Engineer: The surface this nanobody covers is mostly helical, a hydrophobic patch bordered by charged residues and a short loop. It belongs to a CarD C-terminal domain-containing protein from a Clostridiales bacterium.

Target: MPENWTERYNGNKEKLKTGDLHEIAEIYKGLSIRNNKKNLSTTEKKMLTNAKQVLLSELSDVVGESFENLETKLEKHFNEINLEDIE

Starting nanobody: QVQLQESGGGLVQAGGSLRLSCAASGSISSKGLWGWYRQAPGKEREFVATILGDVLILYADSVKGRFTISRDNAKNTVYLQMNSLKPEDTAVYYCAVSPNGQVIRGEEDLYWGQGTQVTVSS

A model of the two together, with the target as the first chain:
Amino acid sequence: MPENWTERYNGNKEKLKTGDLHEIAEIYKGLSIRNNKKNLSTTEKKMLTNAKQVLLSELSDVVGESFENLETKLEKHFNEINLEDIE
Amino acid sequence: QVQLQESGGGLVQAGGSLRLSCAASGSISSKGLWGWYRQAPGKEREFVATILGDVLILYADSVKGRFTISRDNAKNTVYLQMNSLKPEDTAVYYCAVSPNGQVIRGEEDLYWGQGTQVTVSS
């Protein structure tokens, strides 16, 4: 496994632990793009789920909307990644 | 410590436009989180738009396509361009900011402005 993967993974792990909303949103975006290209490991898919959950939780508190409303908006925001290629 | 000053509210005819500004005193990171909210008489405050650095912009469904949030880092200012205004957009508009985007684990509170009145007549 390339050292770049290890640096990327460890950097994202650290950002998820201590990062601000901007860093967490960047992680979610980057992993979402890779996931649409089916380039995520099982460990990175767990990280994607974690990043999404943290982002939704923090944004829900900040904007005062439900998780479901924000989840829909967030998915539409990244809609051009084309999450429906599976059919 | 951050203080916010909204401006640009007023009375406008339906179909018209207004641009709200919110200037911050103090240091706001380029990665900061800004938001616009509104509260109509007798209603709860509702989300309008948010901008998180250069990575994410979200709008309430009721304003999407009509309102645009933007930021000028050099002026420590966020804007809300409001087009195609409707009487139901009438409200007090509040700006809020998390200066470093560090709301996780309660490390930062949101700072709020005092609000600016927008009135859209039919």
């Amino acid at each position: 496994m390339p050292e770049n993967w290890t640096e990327r993974y460890n950097g994202n792990k650290e950002k998820l632990k201590t990062g601000d909303l901007h860093e967490i949103a960047e992680i979610y975006k980057g992993l979402s793009i890779r996931n649409n290209k089916k380039n995520l490991s099982t460990t990175e898919k767990k990280m994607l789920t974690n990043a999404k959950q943290v982002l939704l939780s923090e944004l829900s508190d900040v904007v005062g909307e439900s998780f479901e409303n924000l989840e829909t908006k967030l998915e539409k925001h990244f809609n051009e990644i084309n999450l429906e290629d599976i059919e | 410590q951050v203080q916010l000053q909204e401006s640009g509210g007023g009375l406008v005819q339906a179909g018209g436009s207004l641009r709200l500004s919110c200037a911050a005193s103090g240091s706001i990171s380029s990665k900061g989180l800004w938001g616009w909210y509104r509260q109509a008489p007798g209603k709860e405050r509702e989300f309008v738009a948010t901008i998180l650095g250069d990575v994410l912009i979200l709008y309430a469904d009721s304003v999407k396509g009509r309102f645009t949030i933007s930021r000028d880092n050099a002026k420590n200012t966020v804007y809300l361009q409001m087009n195609s205004l409707k009487p139901e957009d009438t409200a007090v508009y509040y700006c809020a900011v998390s200066p470093n985007g560090q709301v996780i684990r309660g490390e930062e509170d949101l700072y709020w402005g005092q609000g600016t009145q927008v009135t859209v007549s039919s």

How do they meet?

Analyst: Every structure and binding effect here is computed, not measured. Numbering runs sequentially along each chain and follows no antibody scheme. The binder's CDR1 lies against target His22, Glu23 and Val62, while CDR2 spans from target Leu21 to the helix carrying Lys73 and Leu74. CDR3 covers target Asp20, Leu21, Glu58 and Val62, and the framework reaches Val62, Val63 and Lys73.

Engineer: Taking that as the parent, what does K31R do in CDR1?

Analyst: Binder Lys31 rests on target His22 and forms a salt bridge with Glu23. With arginine, predicted binding is unchanged. It keeps both contacts and adds a salt bridge to target Asp20, so an extra charge pair seems to be worth little here.

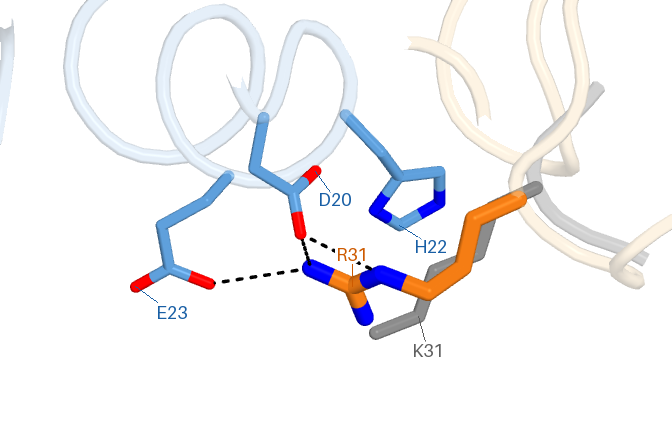
K31R beside target Asp20, His22 and Glu23, with the old side chain gray, the new one orange and target residues blue. Only one of the repeated predictions is pictured each time, with dashes for its possible hydrogen bonds; the description keeps to bonds found in a majority of the models.

Engineer: And K31H, replacing the same lysine?

Analyst: This variant is expected to be a stronger binder, and it becomes the parent. His31 gives up the salt bridge, hydrogen-bonds to target Asp20 and packs against Asp20, His22 and Glu23. Binder Ile104 also gains a backbone hydrogen bond to target Glu58. The fit of a compact polar ring may matter more than positive charge.

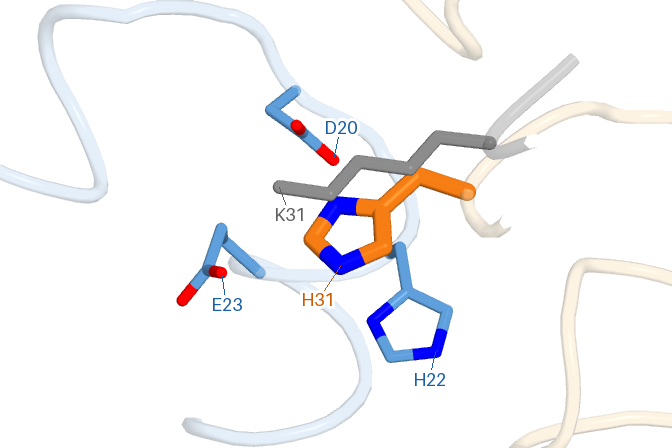
K31H with target Asp20, His22 and Glu23.

Engineer: What about G53L in CDR2?

Analyst: Binder Gly53 only grazes target His22. The substitution reduces predicted binding. Leucine adds no real contact, and two hydrogen bonds disappear, from binder Asp54 to target His22 and from binder Ile104 to target Glu58. The loop may need glycine's backbone freedom.

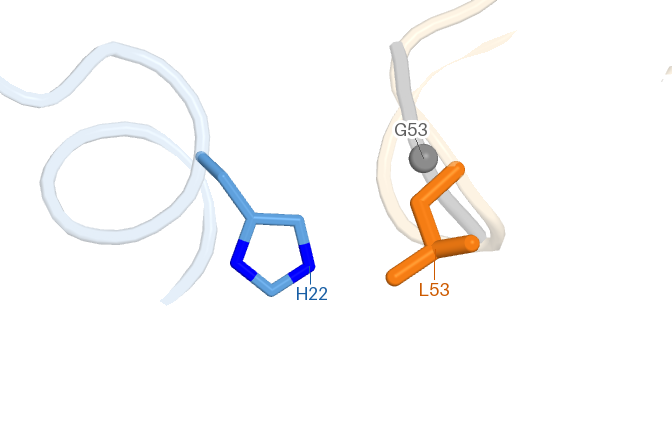
G53L with target His22.

Engineer: How does L33K fare?

Analyst: Binder Leu33, in CDR1, lies against target Val62. A weaker binder is expected with lysine, which leans on target Leu21 instead. Placing a charge among these hydrophobic side chains is probably costly.

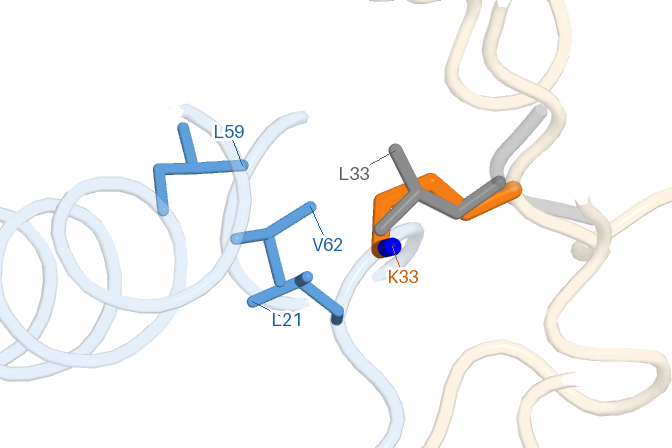
L33K with target Leu21, Leu59 and Val62.

Engineer: What happens with I57Q?

Analyst: Binder Ile57, in CDR2, just brushes target His77. Predicted binding stays about the same. Glutamine makes equally faint contact, which suggests that this side chain contributes little to the interface.

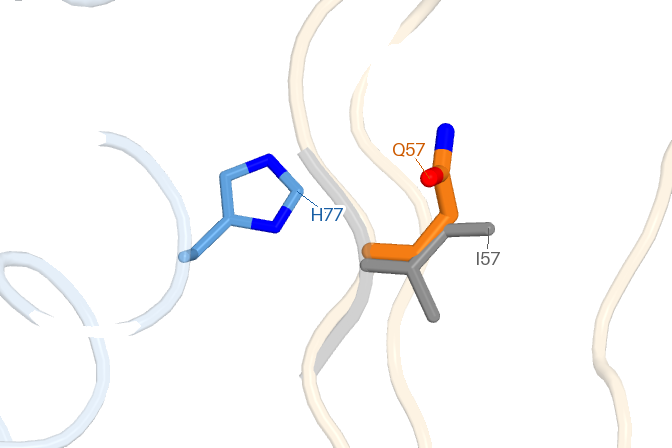
I57Q with target His77.

Engineer: And Q102R in CDR3?

Analyst: In the parent, binder Gln102 skims the target from Thr18 to Leu21. Arginine leaves predicted binding unchanged. It touches target Thr18, Gly19 and Asp20 only lightly, apparently without pairing its charge with the aspartate.

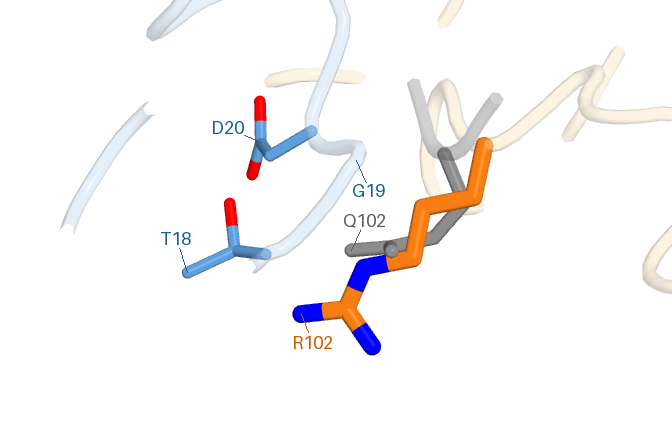
Q102R with target Thr18, Gly19 and Asp20.

Engineer: What does L56G do?

Analyst: Binder Leu56, in CDR2, packs against target Leu74 and His77. Predicted binding is reduced. Glycine holds no lasting contact, and although binder Val55 picks up target Phe78, it loses His22. The hydrogen bonds from binder Asp54 and Ile104 go too. Leucine likely anchors the loop on this hydrophobic surface.

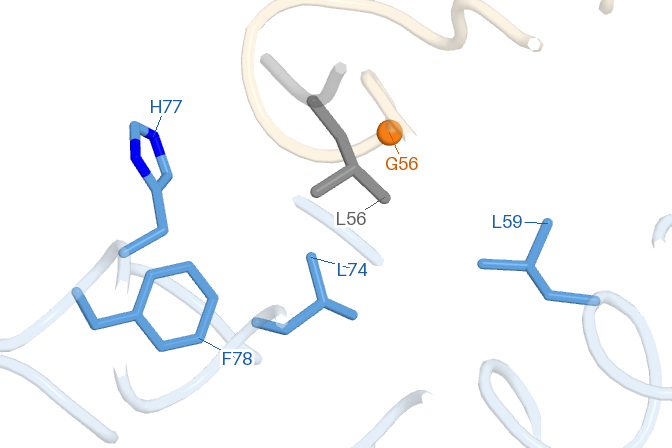
L56G with target Leu59, Leu74, His77 and Phe78.

Engineer: And V55F, next door?

Analyst: Binder Val55 sits on target His22, Ala25 and Glu26. The variant is expected to bind about as well as the parent. Phenylalanine keeps those contacts and reaches target Lys29. Binder Asp54 loses its hydrogen bond to target His22 but also escapes the like charge of Glu26, so gains and losses may cancel.

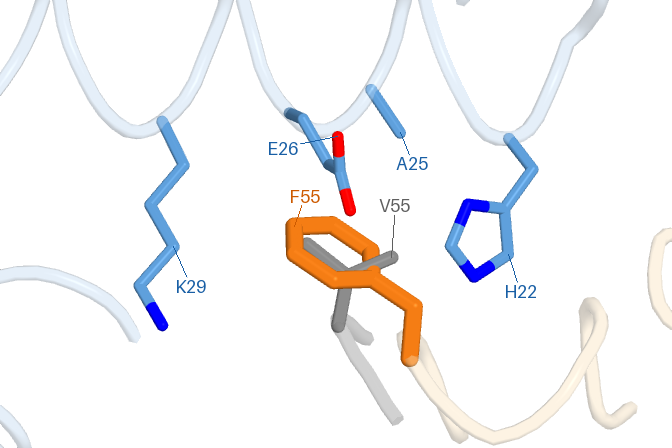
V55F with target His22, Ala25, Glu26 and Lys29.

Engineer: What about Y59F?

Analyst: Binder Tyr59, in CDR2, hydrogen-bonds to target Lys73 through its backbone. There is no appreciable change in predicted binding. Phenylalanine retains that bond, and the tyrosine hydroxyl appears dispensable.

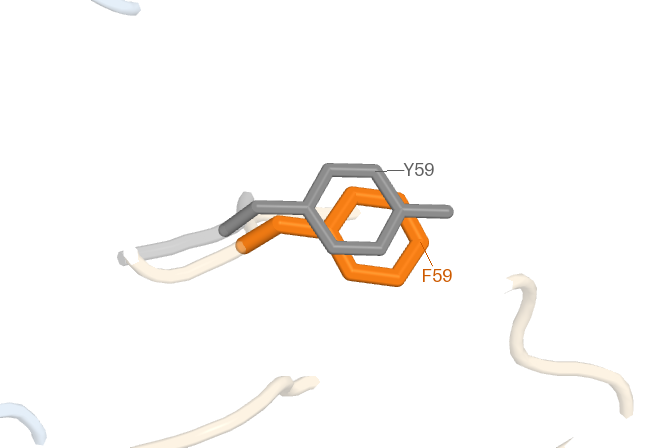
Y59F, with no target residue near enough to draw.

Engineer: How does I57E compare with the parent?

Analyst: Binder Ile57 has only its glancing contact with target His77. Predicted binding is again unchanged. Glutamate finds no consistent partner on the target, which fits a peripheral position that accepts varied chemistry.

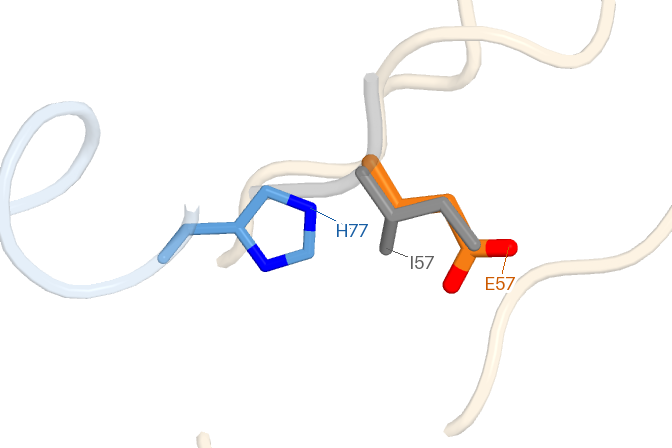
I57E with target His77.

Engineer: What comes of L58I?

Analyst: Binder Leu58, in CDR2, makes only marginal contact with target Leu59, Leu70 and Lys73 in the parent. Predicted binding is improved, and the substitution is carried forward alongside His31. Isoleucine settles against target Val63, Leu70 and Leu74. The two side chains are the same size, so branching nearer the backbone probably suits the shape of this patch.

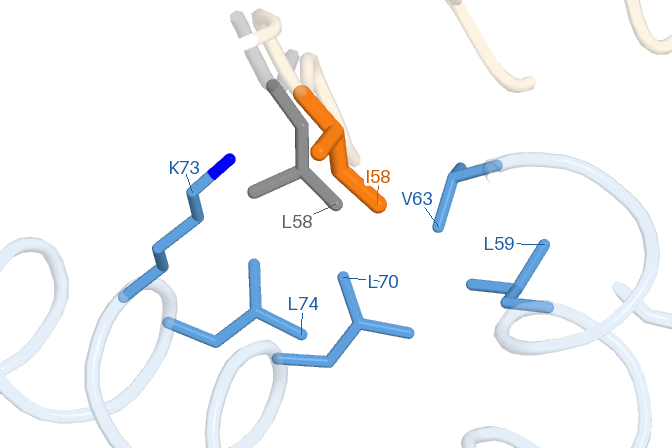
L58I with target Leu59, Val63, Leu70, Lys73 and Leu74.

Engineer: And V103L in CDR3?

Analyst: Binder Val103 rests on target Gly19 and Glu58 and shares a backbone hydrogen bond with Gly19. Neither a stronger nor a weaker binder is expected. Leucine keeps target Glu58 and exchanges the Gly19 contacts for packing on Leu21, seemingly an even trade.

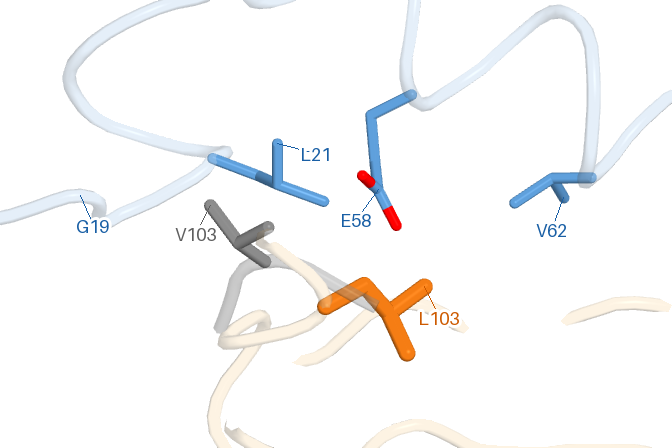
V103L with target Gly19, Leu21, Glu58 and Val62.

Engineer: What does E107R do?

Analyst: Binder Glu107, also in CDR3, has no persistent contact with the target. Arginine improves predicted binding and joins His31 and Ile58 in the parent. It packs on target Asp61 and Val62 and hydrogen-bonds to both their backbones, while its own backbone bonds to that aspartate.

Other contacts shift too. Binder Asp54 gains a backbone hydrogen bond to target His22, binder Gln102 bonds to the backbone of target Gly19, and binder Val103 meets target Val62. The binder's own Asp61 is no longer near the like charge of target Glu65, though binder Gly101 and Val103 lose their backbone bonds to target Leu21 and Gly19. Arginine plausibly suits the exposed carbonyls near a helix end, but the rearrangement may also contribute.

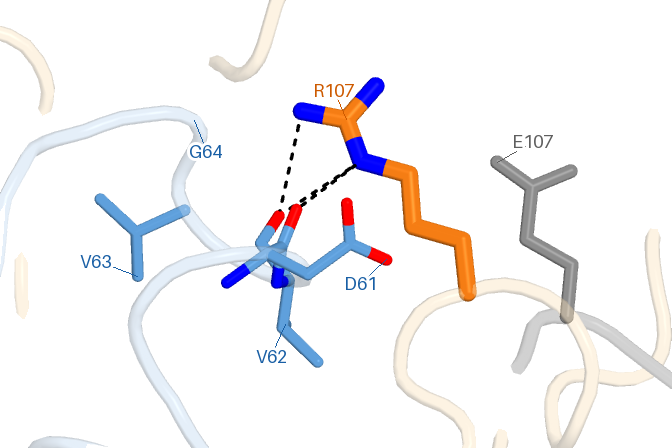
E107R with target Asp61, Val62, Val63 and Gly64.

Engineer: What about L56P?

Analyst: In this parent, binder Leu56 lies on target Phe78. The variant is expected to be a far weaker binder. Proline touches target Leu74, but binder Val55 comes off target His22 and Glu26, and binder Asp54 loses its backbone bond to His22. As with glycine, losing leucine seems to unsettle the neighbors, and proline's rigid ring may distort the loop as well.

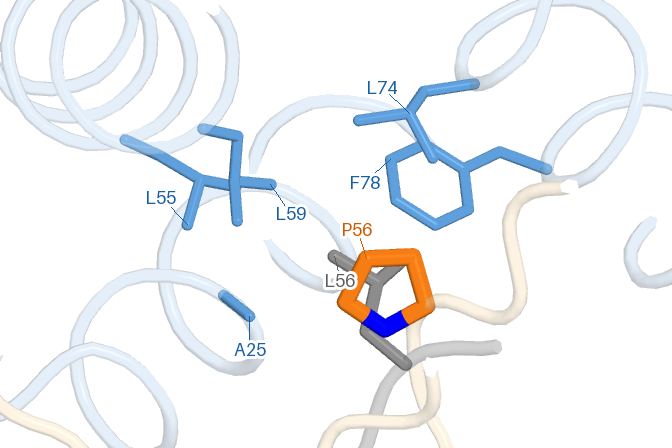
L56P with target Ala25, Leu55, Leu59, Leu74 and Phe78.

Engineer: How does L52F fare?

Analyst: Binder Leu52, in CDR2, covers target Leu21 and His22. Predicted binding holds level. Phenylalanine keeps both and adds target Ala25. Binder His31 switches its hydrogen bond from target Asp20 to His22, binder Gln102 switches from target Gly19 to Asp20 and Leu21, and binder Asp54 loses its backbone bond. The ring appears to be accommodated by reshuffling, without net gain.

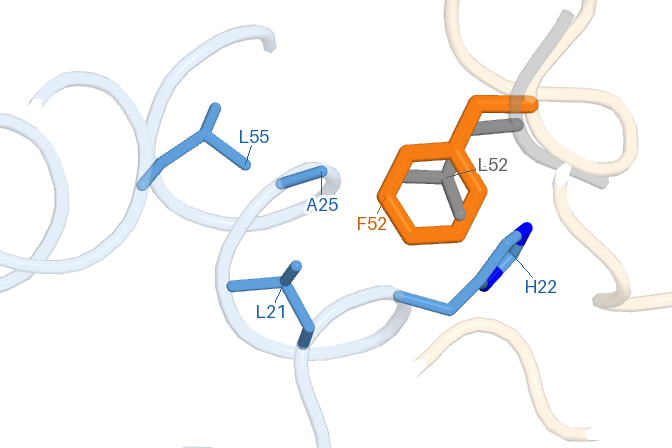
L52F with target Leu21, His22, Ala25 and Leu55.

Engineer: And Y59Q?

Analyst: Binder Tyr59 still offers its backbone to target Lys73. With glutamine, predicted binding is essentially the same. The bond survives as it does with phenylalanine, so even the aromatic ring looks unnecessary for this contact.

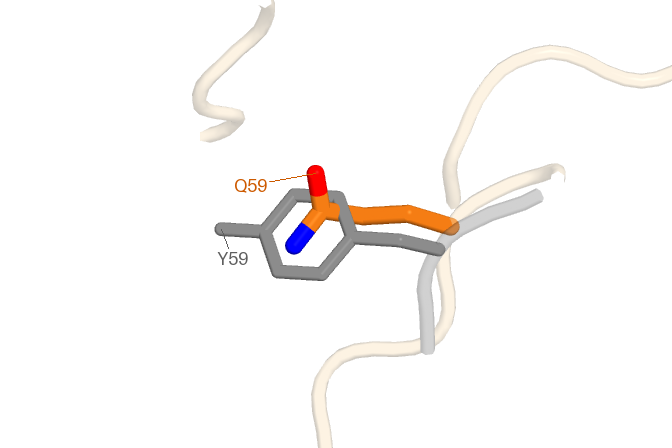
Y59Q, with no target residue close enough to show.

Engineer: What happens with D54N?

Analyst: Binder Asp54, in CDR2, hydrogen-bonds to target His22 through both backbone and side chain, and sits near the negative charge of target Glu26. Predicted binding is unchanged. Asparagine keeps both bonds and removes the like-charge pairing, which suggests that the repulsion costs little.

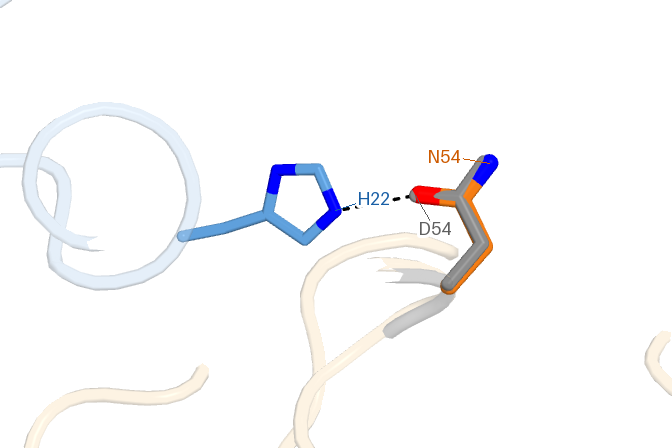
D54N with target His22.

Engineer: Which design is best overall?

Analyst: The one carrying K31H, L58I and E107R. It is expected to be a far stronger binder than the starting nanobody, and its interface is predicted with confidence.

Final nanobody: QVQLQESGGGLVQAGGSLRLSCAASGSISSHGLWGWYRQAPGKEREFVATILGDVLIIYADSVKGRFTISRDNAKNTVYLQMNSLKPEDTAVYYCAVSPNGQVIRGREDLYWGQGTQVTVSS

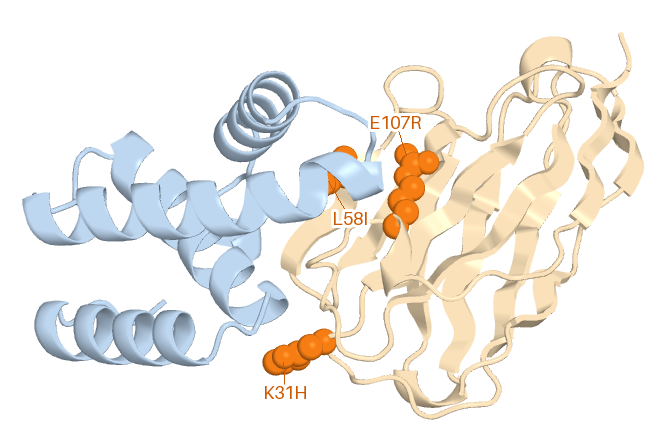
The final complex, with the target pale blue, the binder pale orange and the side chains from K31H, L58I and E107R as orange spheres.

Engineer: So what does this target want from a binder?

Analyst: The predictions favor a well-fitted hydrophobic center with hydrogen bonds around it. In CDR2, that means Ile58 against target Val63, Leu70 and Leu74, Leu56 against target Phe78, and nonpolar side chains at 52 and 55 around target His22. At the edges, they favor histidine at binder position 31 beside target Asp20, arginine at 107 reaching the backbone of target Asp61 and Val62, and a small hydrogen-bonding residue at 54.

The framework also takes part, though no variant probes it: binder Tyr37 bonds to the backbone of target Val62, binder Phe47 packs on target Val63, and binder Asp61 forms a salt bridge with target Lys73.

Binder positions 57 and 59 tolerate the substitutions tried, while extra bulk at 52, 55 or 103 and arginine at 31 or 102 bring no predicted gain. What the predictions argue against is lysine at the hydrophobic position 33, leucine in place of Gly53, and glycine or especially proline in place of Leu56.